The binder covered a surface of the target, a bacterial DUF86 domain-containing protein, where helices and neighbouring loops displayed hydrophobic side chains among charged and polar ones. A minibinder of 74 residues, it met this surface mainly through its first and third helices. All structures and binding effects were computed rather than measured.

Target sequence: MINGVILNKFSVMDEILTELKSLGQITTAQLDQDWKVRRAIERNLQILTEIVTDVCQRLISLSKQSPATTGADAINRCVAIGALSSPEPYRKMIQFRNFIVHRYEKVDTAILVEIINRRLSDFEAFREEISRYVYRMENT

Starting binder sequence: HKHYSKAALASAQALIEEARRLMKIVADENSKKAEKKLEKVLAALQNNPARGSRPTAEMIGNIELFLFFVKDSQ

Predicted starting complex, target first:
């Protein structure tokens, strides 16, 4: 049951990461000149950060705690229960998600380029740490 | 006060344009020199009398998020 919910979330995350990694290295000019690709990147990164929050809240719930009040709180609690080794770099994902959800105007293209070119491995690290934690929970 | 002088708005606009150019250089080239210049531009925007104007406040938020990603990844 625990594995099923989290495995479904990670299946979506893996598909998105495969698609984003297929872009290779990108530039700000490329995104400024292709609104469809820019919007796809924005939406996919939003989904990735929502999965991070959702998985953290699931683990907090399974630990018999009330829901975290913020994404940052959720990350800190997952560190406290041993699911994550450190709050960094996962707090960046939360800050990005909060920024894009609460704004009326577009996030700067440079931020999207930075994430695609240099930060996708952070989502992979999250997936790996949580997978190890869930495995430990189910085999102890 | 919601009123800003023309000189403050013009100064802020120039800093916004510089910040936008520097963020592109940092993102595209991973330039440490441009990153340090961007930090100085952020400080100048934060001290500008028009920092409360919508374009200035938006750029400050974008620079802060951008630097949060850049600095902690390194």
């Amino acid at each position: 049951m625990i594995n099923g919910v989290i495995l479904n979330k990670f299946s979506v995350m893996d598909e998105i990461l495969t698609e984003l990694k297929s872009l290779g290295q990108i530039t700000t000019a490329q995104l400024d000149q292709d609104w469809k690709v820019r919007r796809a990147i924005e939406r996919n990164l939003q989904i990735l950060t929502e999965i991070v929050t959702d998985v953290c809240q699931r683990l907090i719930s399974l630990s018999k705690q009330s829901p975290a009040t913020t994404g940052a709180d959720a990350i800190n609690r997952c560190v406290a229960i041993g699911a994550l080794s450190s709050p960094e770099p996962y707090r960046k994902m939360i800050q990005f998600r909060n920024f894009i959800v609460h704004r009326y105007e577009k996030v700067d293209t440079a931020i999207l380029v930075e994430i695609i070119n240099r930060r996708l491995s952070d989502f992979e690290a999250f997936r790996e740490e949580i997978s190890r934690y869930v495995y430990r929970m189910e085999n102890t | 006060h919601k009123h800003y002088s023309k000189a403050a708005l013009a100064s802020a606009q120039a800093l916004i344009e510089e910040a936008r150019r520097l963020m592109k250089i940092v993102a595209d080239e991973n330039s440490k020199k441009a990153e340090k210049k961007l930090e100085k531009v952020l400080a100048a925007l934060q001290n500008n009398p028009a920092r409360g104007s919508r374009p200035t406040a938006e750029m400050i938020g974008n620079i802060e998020l951008f630097l949060f990603f850049v600095k902690d990844s390194q």

Each trial altered the working design, the best variant up to that point, and was compared with it. Swap positions always refer to the binder.

The first trial swapped K to T at position 24, where the lysine of the first helix rested against target T28. The variant's predicted affinity was essentially maintained. Threonine kept the same contact, which apparently did not require a long, charged side chain. The starting sequence remained the working design.

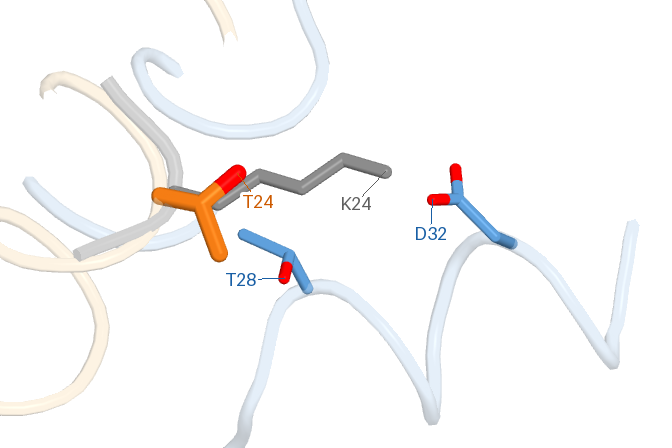
K to T at position 24 beside target T28 and D32, with the old side chain gray, the new one orange and target residues blue. Each close-up shows one of several predicted models, with close polar atoms joined by dashes; the text counts only contacts that most of the models share.

The second trial swapped F to G at position 68, in the third helix, where the ring lay against target R91, K92 and Q95. This variant was predicted to be a better binder and became the working design. Glycine only grazed target K92, so the gain probably came from removing a bulky hydrophobic group from polar surroundings.

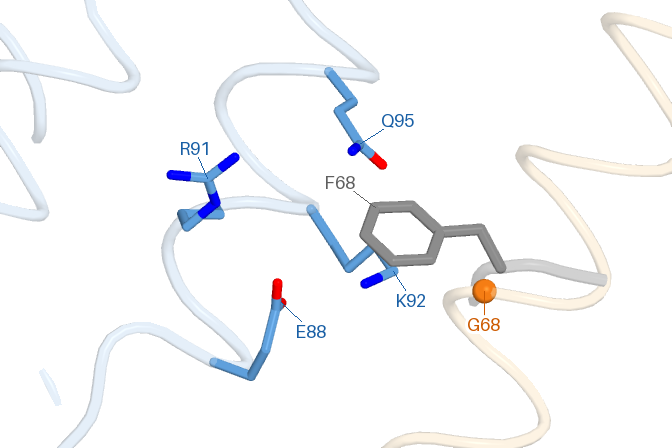
F to G at position 68, with target E88, R91, K92 and Q95.

Near the binder's C terminus, S to N at position 73 replaced a serine touching target R119. The swap brought no appreciable shift in modelled binding and was not kept. Asparagine brushed target P89, K92 and R119, seemingly too lightly to matter.

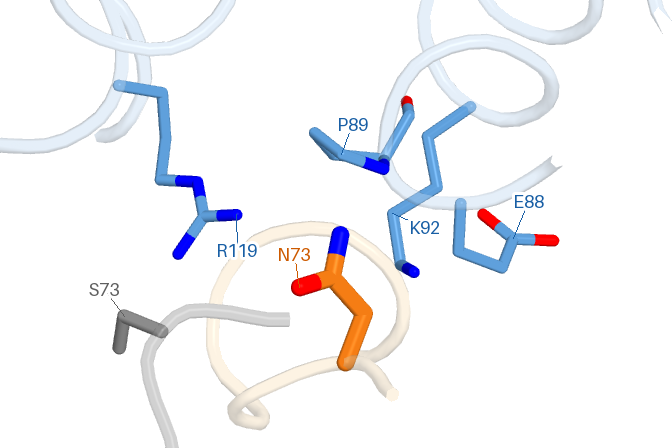
S to N at position 73, with the old binder laid onto the new pose, near target P89, K92 and R119.

The fourth trial swapped M to V at position 23, where methionine reached from the first helix to target D108. The swap was predicted to weaken binding. Valine met target A110 instead, while binder N62 lost contact with target F99 and I111 and traded a hydrogen bond to the D108 backbone for one to its side chain. The short, branched valine may have unsettled this neighbouring packing.

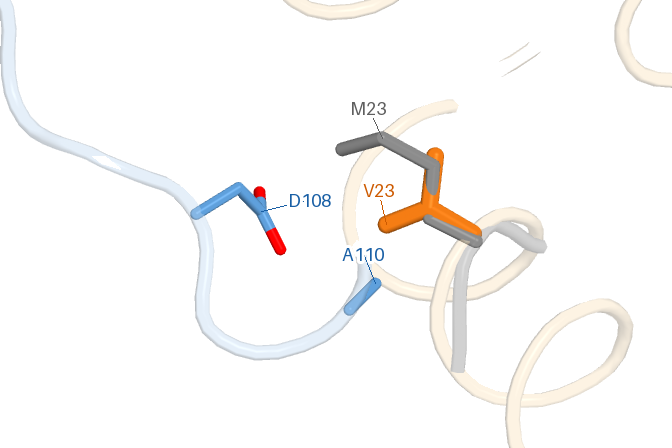
M to V at position 23, with target D108 and A110.

Binder D28 lay against target T27 and T28, hydrogen bonding to both the backbone and side chain of T28. With D to R at position 28, predicted affinity decreased. Arginine made only a glancing contact with target R118, and the loss of the carboxylate's hydrogen bonds was the likely cost.

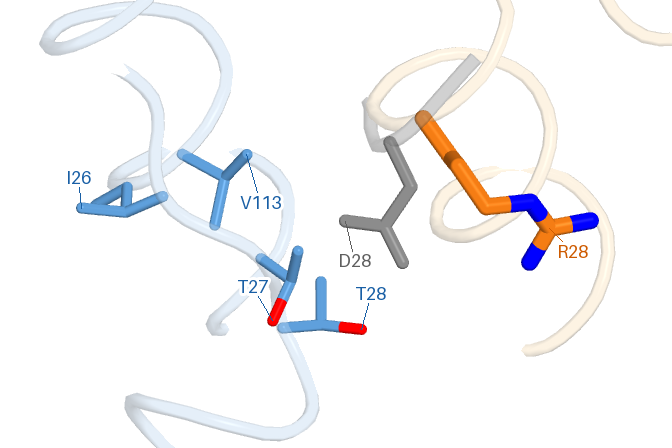
D to R at position 28, with target I26, T27, T28 and V113.

The sixth trial combined A to H at position 27 with N to Y at position 30. The alanine had nestled against target A110 and V113, its backbone hydrogen bonded to target R118, which the loop asparagine also touched. The variant was predicted to be a far worse binder. Histidine hydrogen bonded to target E114 and N117, and tyrosine to R118, but binder D28 lost its bonds to target T28. Added bulk may have displaced the first helix, although the two swaps' effects could not be separated.

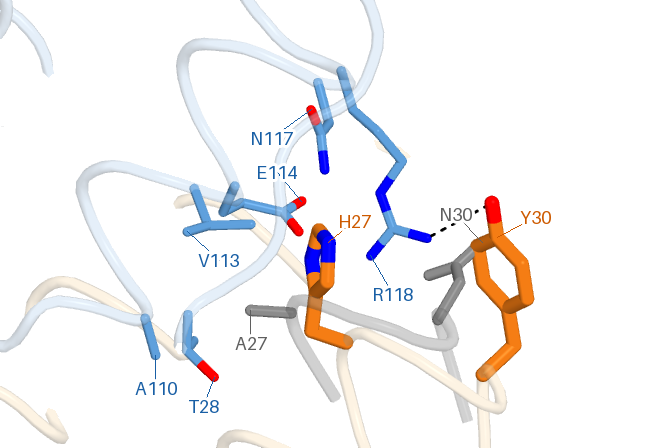
A to H at position 27 and N to Y at position 30, with target T28, V113, E114, N117 and R118.

The seventh trial paired G to V at position 61 with F to N at position 66. The glycine had scarcely reached target F99, whereas the phenylalanine covered target A110, I111 and E114. Together the swaps brought a large decline in predicted binding. Valine settled against F99, but asparagine only skimmed A110 and I111. Losing the aromatic packing was the likelier cause, though neither swap was tested alone.

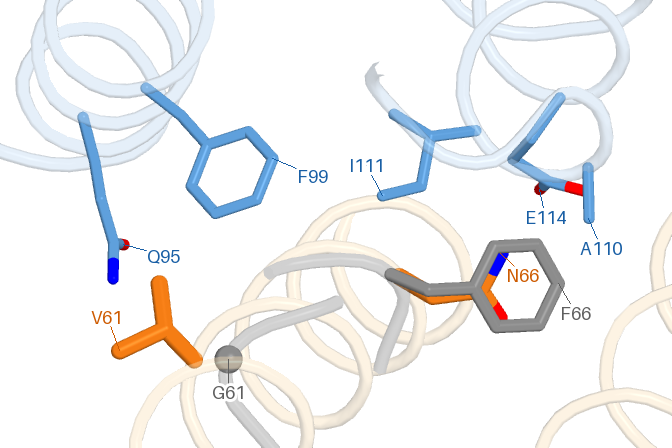
G to V at position 61 and F to N at position 66, with target F99, A110, I111 and E114.

Next, G to Q at position 68 replaced the glycine that grazed target K92. The swap was predicted to leave binding about unchanged, and glycine stayed. Glutamine lightly touched target K92 and Q95, suggesting that the earlier gain reflected the absence of phenylalanine more than any special property of glycine.

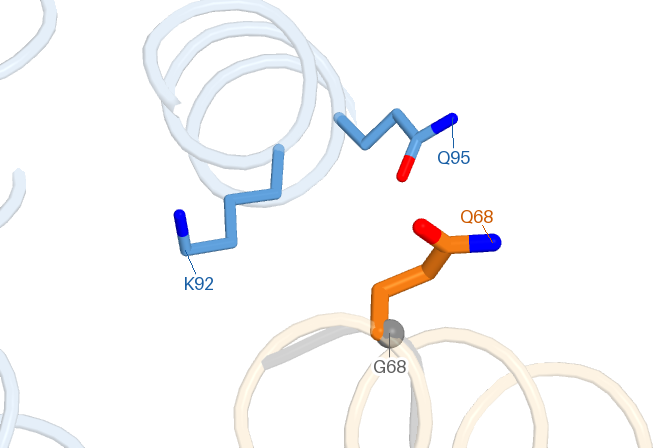
G to Q at position 68, with target K92 and Q95.

Binder D72 formed a salt bridge with target K92 but also sat near the like charge of target E88. With D to Y at position 72, computed affinity was roughly maintained. Tyrosine lay against target E88 and P89 and hydrogen bonded to the E88 backbone, which, with the repulsion relieved, plausibly offset the lost bridge. Aspartate was retained.

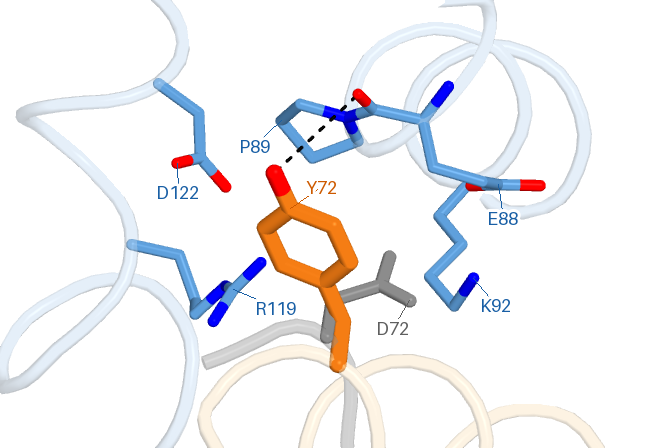
D to Y at position 72, with target E88, P89 and K92.

The tenth trial joined N to H at position 62 with S to N at position 73. Binder N62 had contacted target F99, D108 and I111 and hydrogen bonded to the backbone of K106 and D108, while the serine touched target R119. The variant was predicted to be about as good a binder as the working design, which stood. Histidine exchanged I111 for target E105 and V107, and the new asparagine found no stable partner. Both backbone bonds survived, perhaps explaining the tolerance.

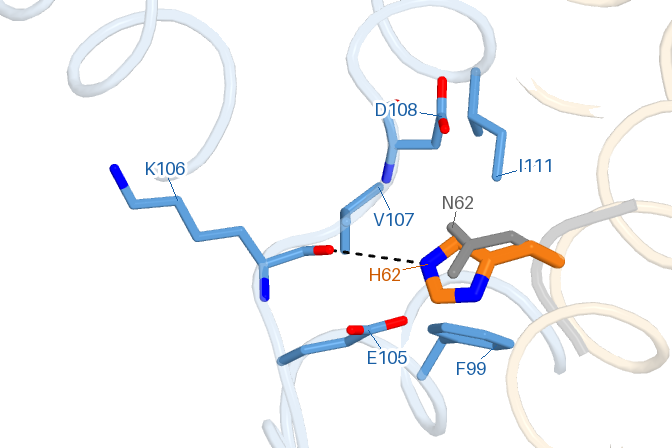
N to H at position 62, with target F99, E105, K106, V107, D108 and I111.

The eleventh trial swapped D to S at position 28, again replacing the aspartate bonded to target T28. The result was a decline in modelled binding. Serine hardly reached target R118, and a new salt bridge from binder R20 to target D108 did not compensate. Since small and large replacements both fared worse, the aspartate's hydrogen bonds probably mattered more than its size.

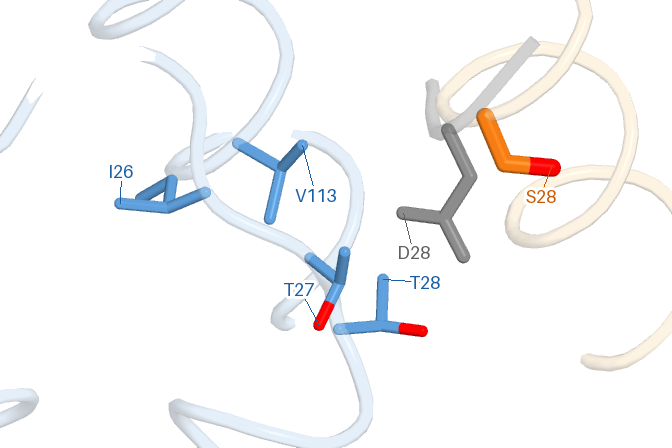
D to S at position 28, with target I26, T27, T28 and V113.

The twelfth trial combined V to Y at position 26 with F to E at position 69. The valine had brushed target E114 and R118; the phenylalanine sat among target K92, F96, I111, I115 and R119, its backbone hydrogen bonded to R119. The pair was predicted to weaken binding greatly. Tyrosine remained peripheral, while glutamate gave up the hydrophobic contacts for a salt bridge to R119, close to the like charge of target D122. Binder A27 and N62 also lost hydrogen bonds. Replacing a well-packed ring with a charge was the probable cause, though it was not isolated.

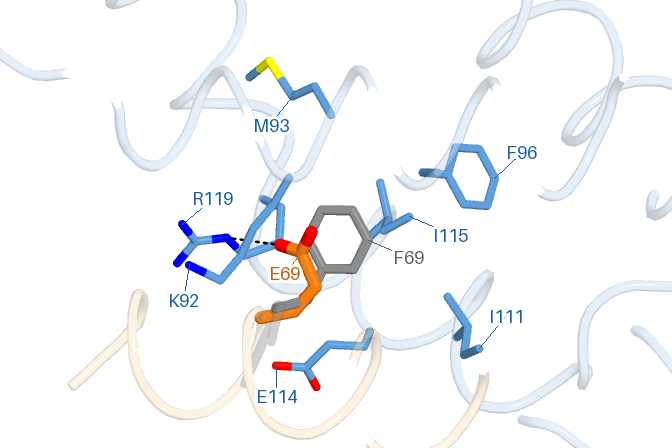
F to E at position 69, with target K92, F96, I111, I115 and R119.

The thirteenth trial swapped M to L at position 23 and S to W at position 73, which had touched target D108 and R119, respectively. Predicted affinity was approximately maintained, and neither swap was kept. Tryptophan stayed on R119, and leucine moved to target A110. Valine had made that same contact yet fared worse, so leucine's greater length or different branching may have suited the site better.

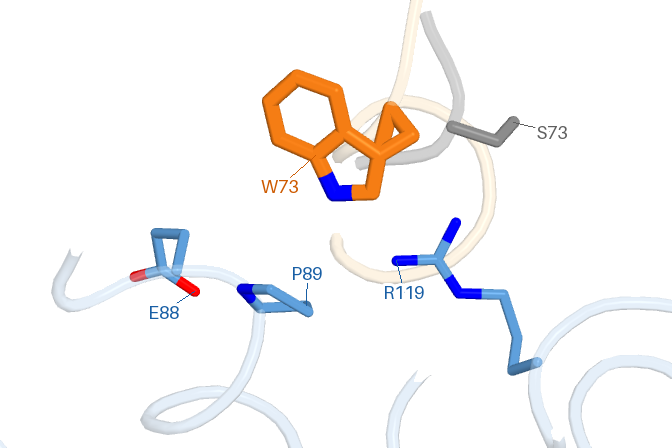
S to W at position 73, with target E88, P89 and R119.

The fourteenth trial paired A to Y at position 27, which faced target A110 and V113, with R to K at position 54, where arginine just reached target Y104. The variant was predicted to be a far worse binder. It could not be placed reliably on the target, leaving no contacts to explain the result. Crowding by tyrosine seemed a likelier cause than the conservative swap at the periphery, though neither was isolated.

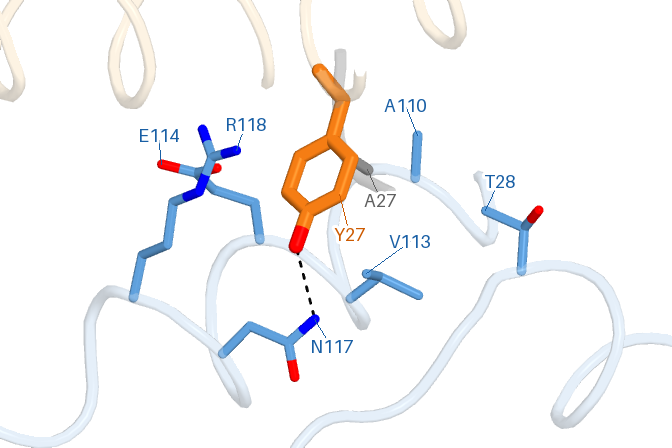
A to Y at position 27, with target T28, A110, V113, E114, N117 and R118.

Then M to K at position 23 replaced the methionine beside target D108. The swap brought a decline in predicted binding. Lysine formed a salt bridge with D108, but binder N62 lost its bond to that residue's backbone and its contact with target I111. The same losses had accompanied valine, suggesting that a sizeable hydrophobic residue here helped keep N62 seated.

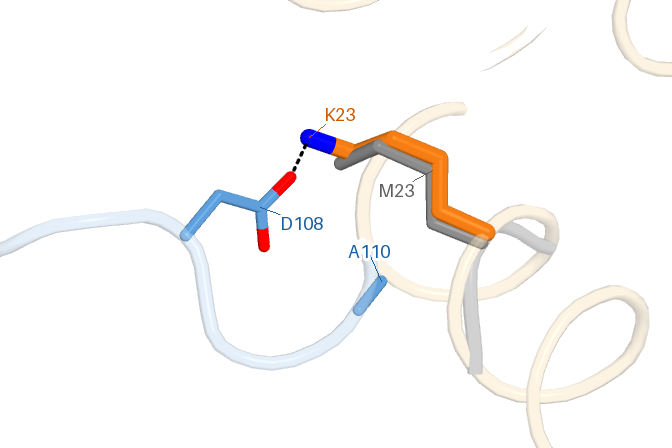
M to K at position 23, with target D108 and A110.

The sixteenth trial combined E to N at position 58 with N to Q at position 62. The glutamate had lain against target E105, and the asparagine against target F99, D108 and I111. The pair was predicted to strengthen binding and entered the working design. Binder N58 hydrogen bonded to target R103 and E105, while Q62 kept the bonds to the target's K106 and D108 backbone and exchanged I111 for V107. Removing an acid from beside E105 may have helped, but neither swap could be credited alone.

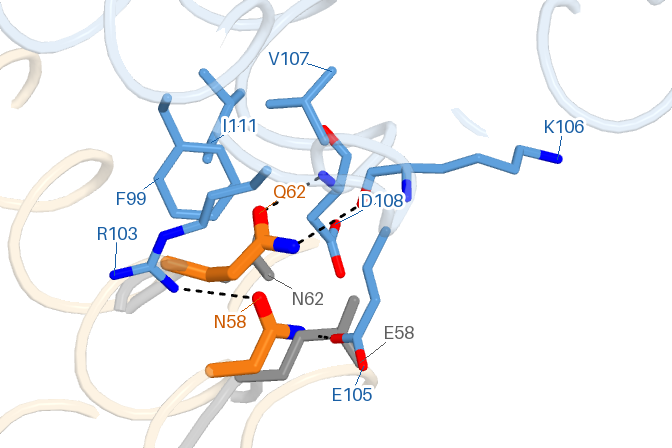
E to N at position 58 and N to Q at position 62, with target F99, R103, E105, K106, V107 and D108.

The seventeenth trial swapped M to K at position 59, where methionine only skirted target D108. Predicted affinity increased, and the swap was carried forward. Lysine formed a salt bridge with D108, a pairing of opposite charges that probably explained the gain. Nearby packing also shifted: binder N58 reached target F99, binder Q62 eased away from D108, and binder L65 traded target I111 for K92.

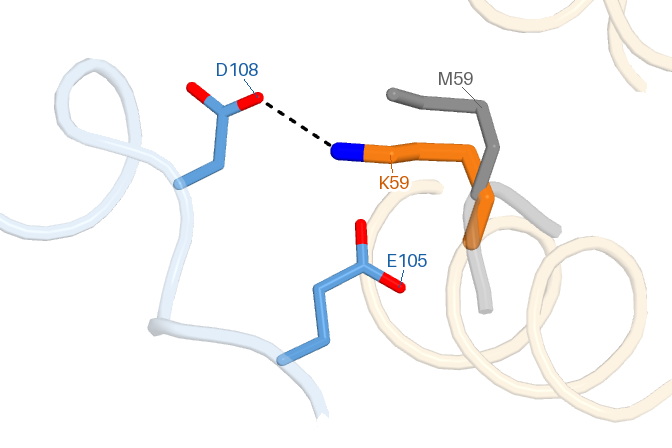
M to K at position 59, with target E105 and D108.

The eighteenth trial swapped A to F at position 27, replacing the methyl group tucked against target A110 and V113. The variant was predicted to be a far worse binder. Phenylalanine met target T28, V113 and E114, while binder M23 lost its contact with A110 and binder D28 its bond to the T28 backbone. This single swap supported the inference from the histidine and tyrosine variants that the site had little room for a ring.

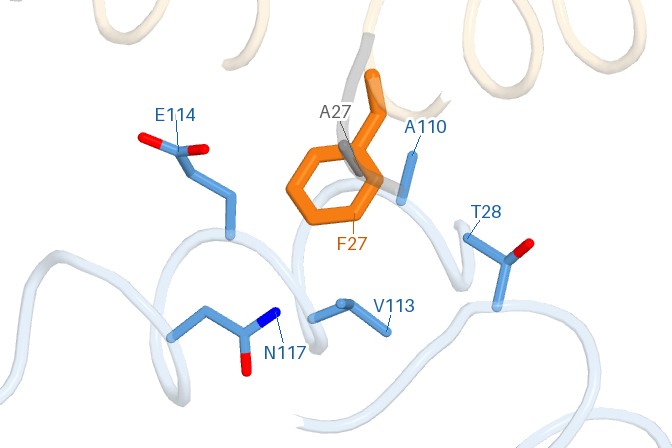
A to F at position 27, with target T28, A110, V113, E114 and N117.

The best design overall was that of the seventeenth trial, predicted to bind far better than the start through a confidently modelled interface. It carried F to G at position 68, E to N at position 58, N to Q at position 62 and M to K at position 59.

Final binder sequence: HKHYSKAALASAQALIEEARRLMKIVADENSKKAEKKLEKVLAALQNNPARGSRPTANKIGQIELFLGFVKDSQ

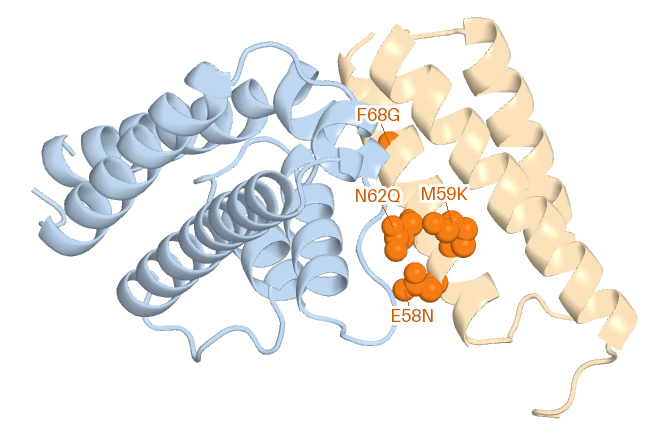
The final complex, with the target pale blue, the binder pale orange and the side chains that differ from the start as orange spheres.

Taken together, the predictions favored a hydrophobic core on the binder's third helix, with L65, F66 and F69 covering target F96, F99, A110, I111 and I115. L65 was never varied, but both double swaps that replaced one of these phenylalanines with a polar or charged residue fared far worse. Facing the target loop that bears E105 and D108, the preferred combination was a neutral polar residue at position 58, a positive charge at 59, and a side chain at 62 able to hydrogen bond to the loop's backbone.

On the first helix, the predictions favored methionine or leucine at position 23, a small residue at 27, and aspartate at 28 to hydrogen bond with target T28. Positions 24, 72 and 73 tolerated the swaps tried. The features to avoid were a ring at position 27, phenylalanine against the polar rim at 68, and new polar contacts made at the expense of core packing.